Side-chain replacements in a minibinder against UDP-N-acetylglucosamine acyltransferase

Target, the Actinomycetes enzyme or possibly one domain of it: MAKGPTTIGDVTMGRRNTFGPGVVISGPAVIGDDNFFGAYAVIGGRCRQAHQQGAAARRKTGTVGMVGMVGTVGIGSGNYFGEHSVMHAPVGRATVLGDNSSVGAGSLLAHDSCVGSHVTLSVNCTVGGHSVMLDWSGLGIGSSLHPRTVMGHWSFAGMAAVVTRTVGIGHLVVGNPAEFLRLNFEAFVRSGLDSAALAQLREFLDGGNPPPGSNPVSRAVAEFEAATSRTVRNRVLRSWSDIEPARSRDASREVPRDVSHEASREASRDSHD

Starting binder, 64 residues: MSLEELAKEMMKDEVYRALIELLFDFFERILKNSSDPKAVRRFFLVEVVSIFRSFIIEFMERRR

All structures and binding outcomes here came from prediction, and none was measured. In the starting model, binder helices 2 and 3 lay against a hydrophobic patch formed by target Leu183, Phe185, Phe188, Val189 and Leu198. Around it were the target's Arg182, Ser195, Arg202, Asp206 and Trp240. Throughout, residues numbered 180 or higher belong to the target, and those up to 64 to the binder. Each trial was built on and compared with the best design so far, called the parent.

Trial 1. With E21W and N33R, both in helix 2, the design was predicted to bind more tightly. Asn33 had only grazed target Ser241, whereas the longer Arg33 lay against both Trp240 and Ser241. Glu21 gave up a salt bridge to target Arg202, and Trp21 found no lasting partner. The binder shifted, bringing its Arg29 near the like charge of Arg202. The added reach at position 33 may have outweighed these electrostatic costs, though neither replacement was tested alone. Both were carried forward.

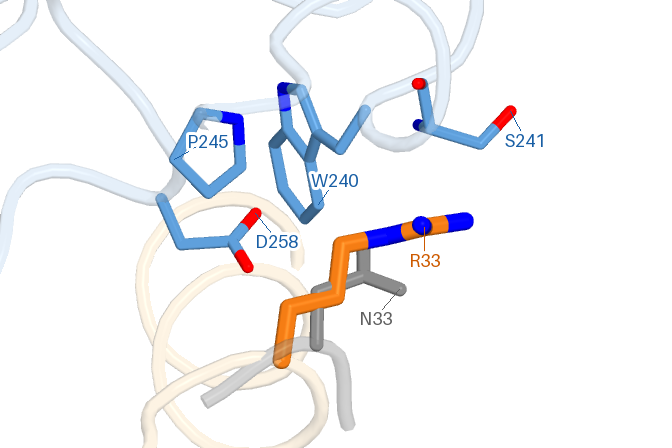
N33R beside target Trp240 and Ser241, with the old side chain in gray, the new one in orange and target residues in blue. These views use one predicted model apiece and draw its polar contacts as dashes; some don't hold up in repeat predictions, and the text doesn't count them.

Trial 2. S50G and I51V, in helix 3, gave a variant predicted to bind more weakly. Ile51 had touched target Arg182 and Phe185, but valine, one carbon smaller, reached only Phe185. Position 50 remained in marginal contact with target Glu186. Reduced packing could explain the result, as could glycine's tendency to destabilize a helix. The parent was kept.

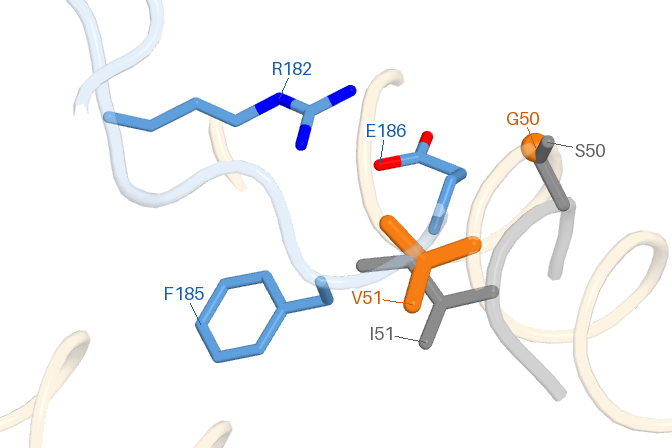
I51V and S50G with target Arg182, Phe185 and Glu186.

Trial 3. E14L, D25E, D36E and E58N were made together, and predicted binding was far weaker. The variant could not be placed reliably on the target, so its contacts were unknown. In the parent, Glu14 had hydrogen-bonded to target Ser195, Asp25 had paired with Arg202, and Glu58 had rested on Val189 and Arg190, while loop residue Asp36 had no regular partner. Disturbing several interactions at once was a plausible cause. All four replacements were dropped.

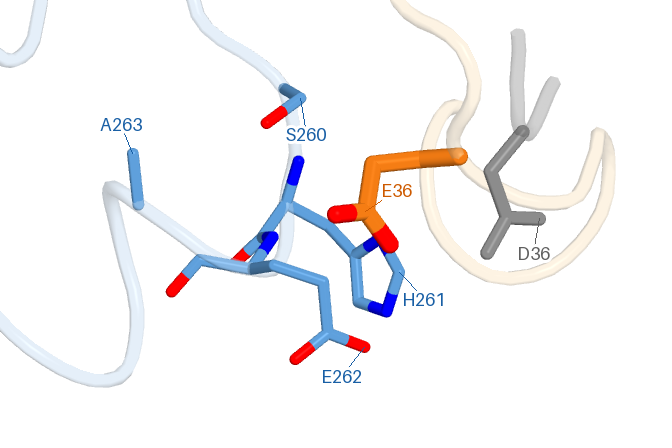
D36E near target Ser260, His261 and Glu262, with the variant laid onto the parent's pose.

Trial 4. The variant carrying F26D, S34T, V46T and S54F was predicted to bind more tightly. In helix 2, Phe26 had contacted target Phe180, Arg182, Leu183, Phe185 and Trp240. Asp26 stayed against the middle three and formed hydrogen bonds to the Leu183 backbone and to Trp240, suggesting that this partly hydrophobic spot could satisfy a carboxylate. In helix 3, Phe54 kept serine's contact with target Glu186 and extended to Val189. Positions 34 and 46 stayed out of the interface.

As the binder moved, its Leu19 gained target Phe188 and its Leu22 gained Leu183 and Trp240. Binder Arg29 drew away from Arg202, while Tyr16 lost Val189 and Glu58 lost Arg190. The hydrogen bonds and broader packing may both have helped, but their effects could not be separated. This variant became the parent.

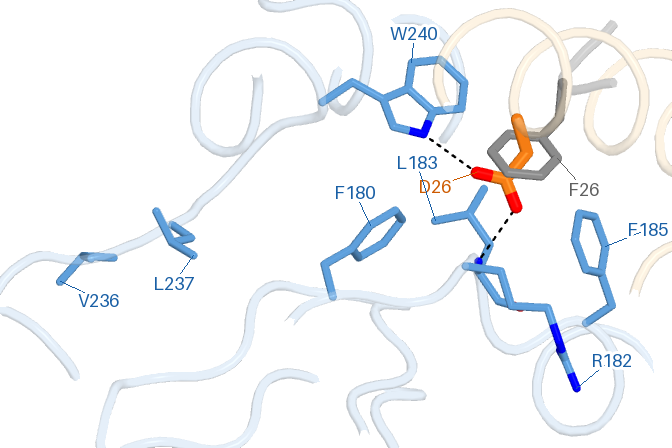
F26D among target Phe180, Arg182, Leu183, Phe185 and Trp240.

Trial 5. After L22W and E47Y, the design was predicted to bind more weakly. Leu22, in helix 2, had sat among target Leu183, Phe185, Phe188, Arg202 and Trp240. Tryptophan traded Trp240 for Leu201 and Leu205, and in the altered pose binder Ala18 lost Ser195 and Leu198, and Leu19 lost Phe188. In helix 3, Tyr47 touched Arg182 and Phe185 but lacked glutamate's salt bridge to Arg182. Either excess bulk or the missing charge could have been responsible, and neither replacement was retained.

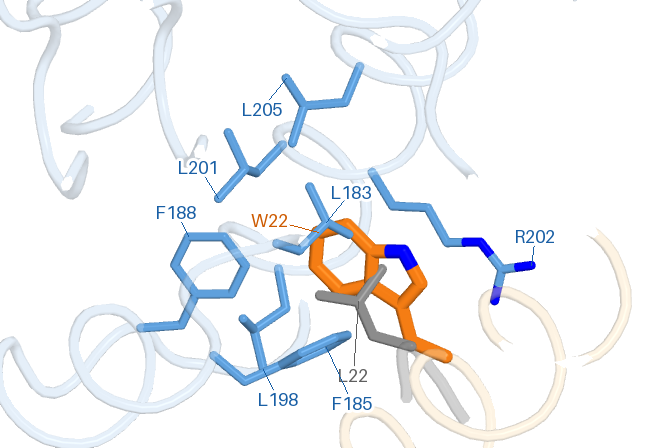
L22W with target Leu183, Phe185, Phe188, Leu201, Arg202 and Leu205.

Trial 6. E47W and E58W put two tryptophans on helix 3, and the variant was predicted to bind far more weakly. No dependable arrangement of the complex emerged. Glu47 had lain against target Leu181 and formed the salt bridge with Arg182, and Glu58 had touched Val189. Large neutral rings could not reproduce that charge pairing and may also have been hard to accommodate. The parent stood.

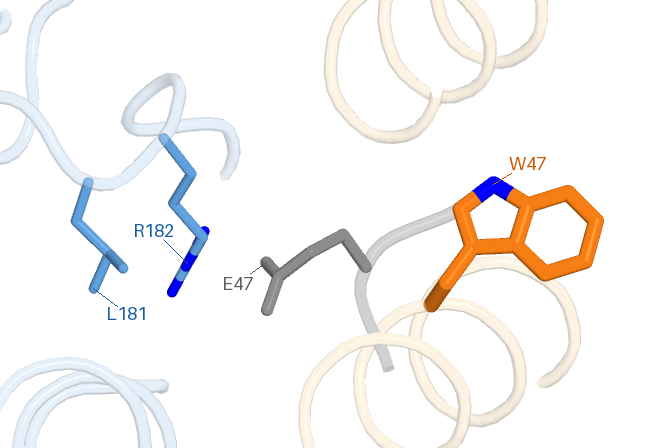
E47W beside target Leu181 and Arg182.

Trial 7. The helix 2 replacements E14R and L19I led to much weaker predicted binding. Arg14 only brushed target Ser195, where glutamate had made a hydrogen bond. Ile19 kept target Val189 and Leu198 but lost Phe188, perhaps because isoleucine branches closer to the backbone than leucine. A new contact between binder Arg33 and target Ile243 apparently did not compensate, and the pair was discarded.

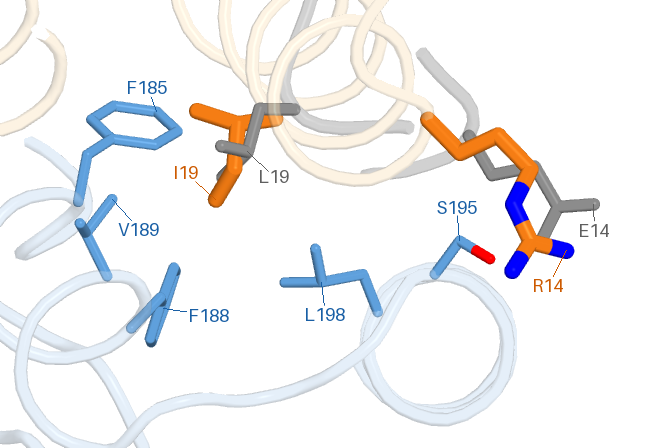
L19I and E14R with target Phe188, Val189, Ser195 and Leu198.

Trial 8. With V15S in helix 2 and F43D in helix 3, the design was predicted to bind far more weakly. Ser15 preserved the contact with target Asp194 and added a hydrogen bond to the Ser195 backbone. Phe43, however, had covered Leu181 and Arg182 on a target strand, and Asp43 engaged neither. Binder Asp26 and Glu47 also lost packing against Arg182. Removal of the aromatic ring seemed the likelier cause, although it was not isolated. The parent was unchanged.

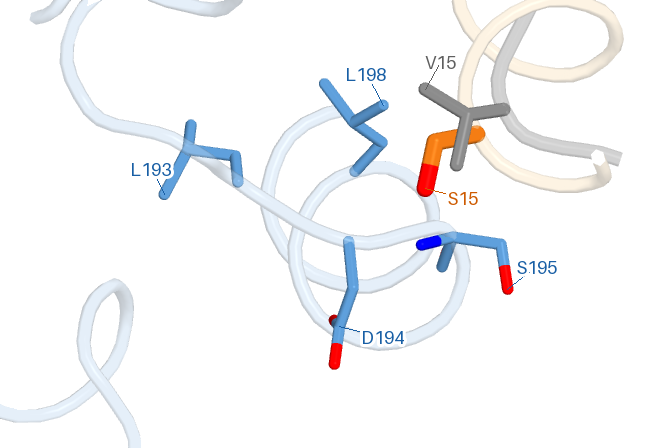
V15S near target Leu193, Asp194, Ser195 and Leu198.

Trial 9. L23T and E47M produced a variant expected to bind much more weakly. Leu23, in helix 2, had rested on target Phe185, which the shorter threonine scarcely reached. Met47 still touched Arg182 but offered no complementary charge. The binder settled differently, with Leu22 and Asp26 losing their interactions with target Trp240, Arg33 leaving Phe180, and Asp25 approaching the like charge of Asp206. Both packing and electrostatics probably suffered, and the variant was set aside.

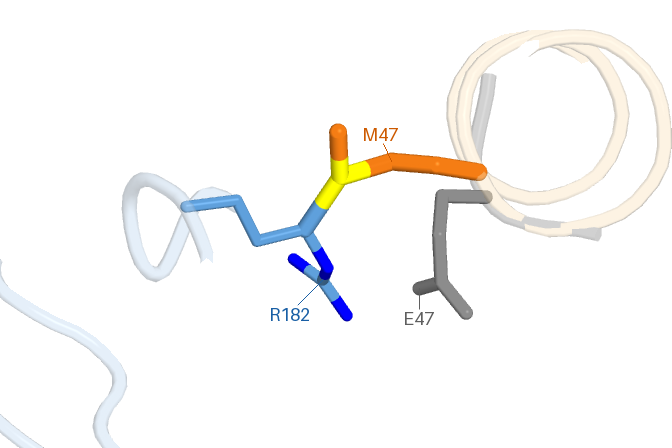
E47M beside target Arg182, with the parent laid onto the new pose.

Trial 10. I30F in helix 2 and I57R in helix 3 yielded a design predicted to bind more tightly. Ile30 had contacted target Arg182, whereas Phe30 merely skimmed Leu181. Position 57 had no persistent target contact before or after. Elsewhere, binder Arg33 gained a hydrogen bond to the Leu181 backbone. That bond may have helped, but the contacts of the replaced residues did not explain the gain. Both replacements entered the parent.

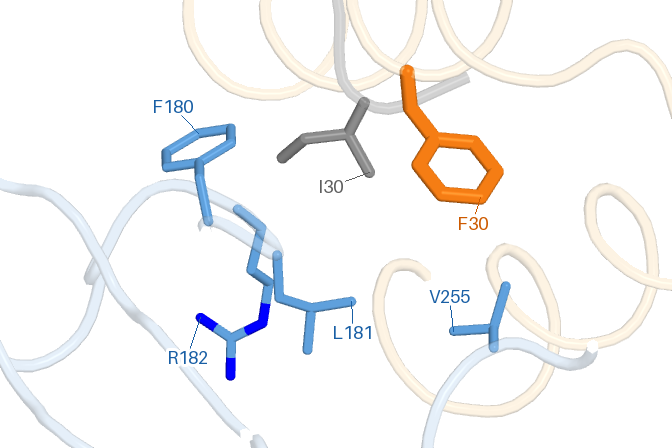
I30F with target Phe180, Leu181, Arg182 and Val255.

Trial 11. D25E and F59W left predicted binding about the same. In helix 2, Glu25 lay against target Arg202 and Trp240 without the salt bridge that aspartate had made to Arg202. Position 59, in helix 3, remained outside the interface, and target Ser195 now packed against binder Glu14 instead of Ala18. The salt bridge at position 25 thus appeared dispensable in this setting. Neither replacement was adopted.

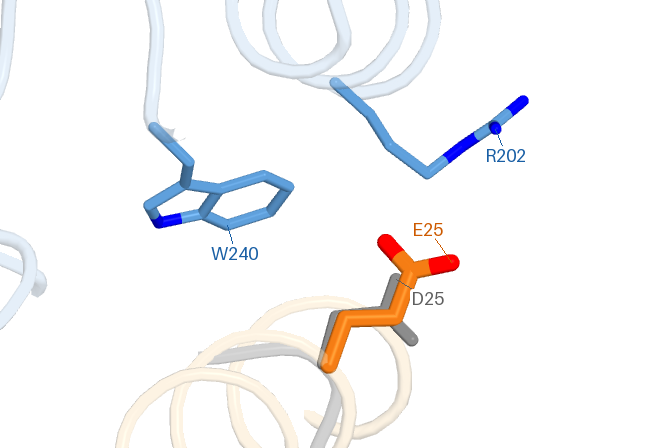
D25E beside target Arg202 and Trp240.

Trial 12. With L22M and A39K, the design was predicted to bind about as tightly as the parent. In a shifted pose, Met22 kept target Phe185, Phe188 and Arg202 and exchanged Leu183 and Trp240 for Leu198 and Leu201. Lys39, in helix 3, lost alanine's faint contact with target Val255, and binder Ala18 left Ser195. Flexible, nonpolar methionine seemed to supply packing comparable to leucine's. The parent was retained.

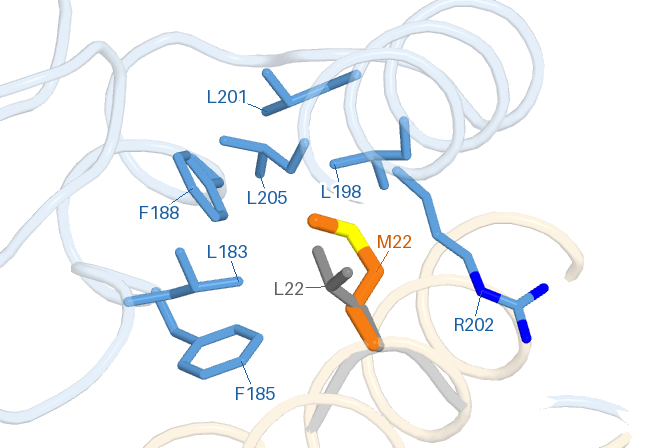
L22M among target Phe185, Phe188, Leu198, Leu201 and Arg202, with the parent laid onto the new pose.

Trial 13. The combination of D36M and E47K was predicted to bind far more weakly. Its placement on the target was too uncertain to assign contacts. Loop residue Asp36 had made no stable contact, whereas Glu47 had paired with target Arg182. Putting a positive lysine opposite that arginine was therefore the more plausible cause. Both replacements were dropped.

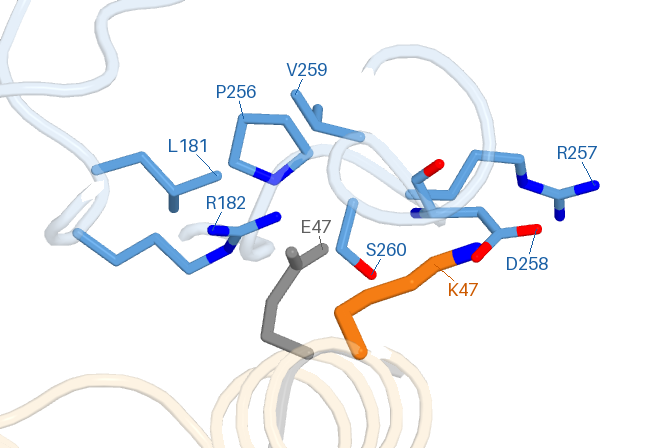
E47K near target Leu181, Arg182 and Arg257, with the variant laid onto the parent's pose.

Trial 14. R29N and D36S made no appreciable difference to predicted binding. In helix 2, Asn29 stayed against target Trp240 but lost arginine's salt bridge to Asp206, and the pose moved. Ser36, like aspartate, did not engage the target. The lost bridge may have contributed little, as is common when water competes for charged groups. The parent was kept.

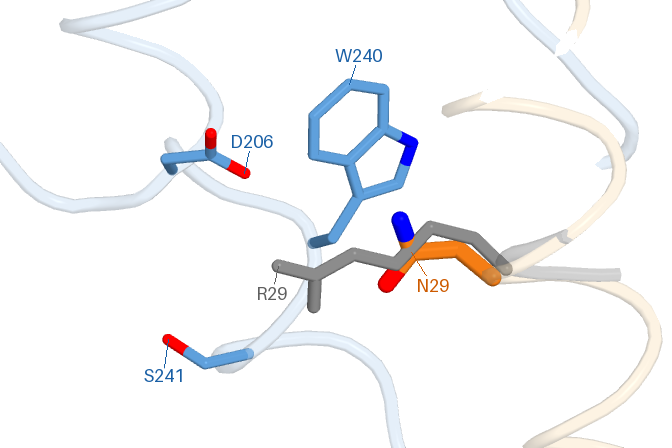
R29N with target Asp206, Trp240 and Ser241.

Trial 15. E14A and E47R gave a design predicted to bind much more weakly. Ala14 could not make glutamate's hydrogen bond to target Ser195. Arg47 still lay against Leu181 and Arg182, but set a positive charge where the salt bridge had been. The binder shifted, separating its Leu22 from target Trp240 and its Phe43 from Leu181. Repulsion and the missing hydrogen bond could both have contributed, and the variant was not carried forward.

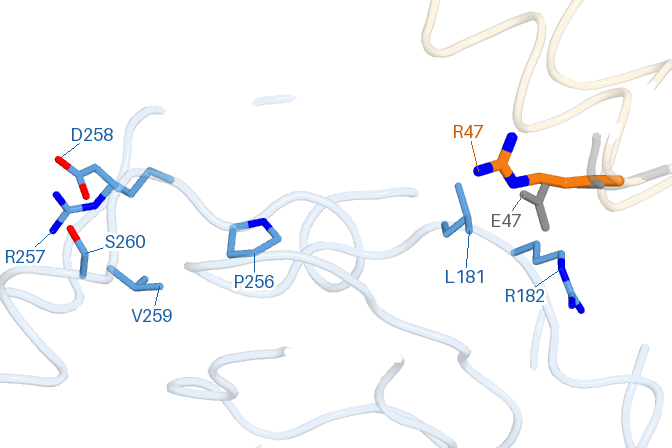
E47R near target Leu181, Arg182 and Arg257.

Trial 16. L22M and F27V, both in helix 2, left predicted binding essentially unchanged. The pose shifted, Met22 made the same contacts as in trial 12, and binder Ala18 again lost target Ser195. Neither phenylalanine nor valine at position 27 held a target contact. This second result supported methionine as a tolerated alternative to leucine, but the parent remained in place.

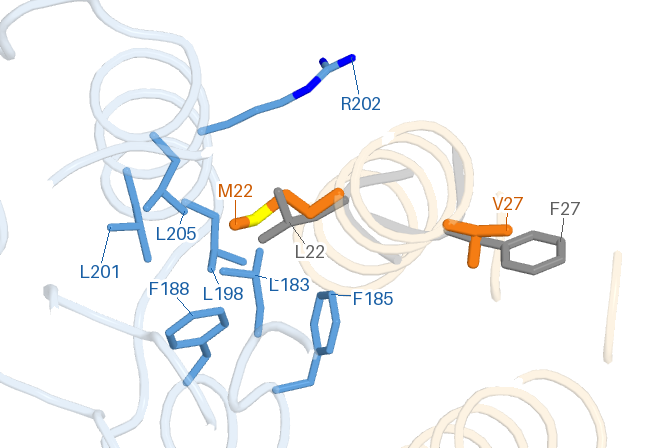
L22M and F27V with target Phe185, Phe188, Leu198, Leu201 and Arg202.

The best design came from trial 10 and was predicted to bind far more tightly than the start, with a confidently modelled interface. It carried E21W, F26D, I30F, N33R, S34T, V46T, S54F and I57R.

Final binder: MSLEELAKEMMKDEVYRALIWLLFDDFERFLKRTSDPKAVRRFFLTEVVSIFRFFIREFMERRR

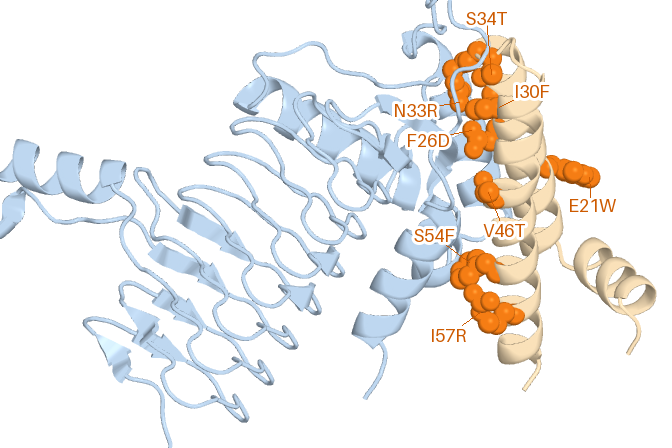
The final complex, with the target in pale blue, the binder in pale orange and side chains that differ from the start as orange spheres.

The predictions favored a binder that covered the target's hydrophobic patch and met its polar groups at specific points, although every trial combined replacements, so individual roles were inferred. On helix 2, nonpolar Ala18, Leu19, Leu22 and Leu23 covered the patch, with methionine tolerated at position 22. On helix 3, Ile51, Phe54 and Phe55 extended that cover over target Phe185 and Val189, and aromatic Phe43 lay on Leu181 and Arg182.

The favored polar side chains were an acid at position 47 to pair with target Arg182, a hydrogen-bonding glutamate at 14 for Ser195, aspartate at 26 for the Leu183 backbone and Trp240, and a long arginine at 33 for Phe180 and the Leu181 backbone. Every variant lacking Glu47 or Glu14 was predicted to bind more weakly, whereas the salt bridges from positions 25 and 29 appeared expendable. The predictions argued against a neutral or positive residue at 47 and, more tentatively, against tryptophan at 22, isoleucine at 19, glycine at 50, and smaller or more polar side chains at 23, 43 and 51.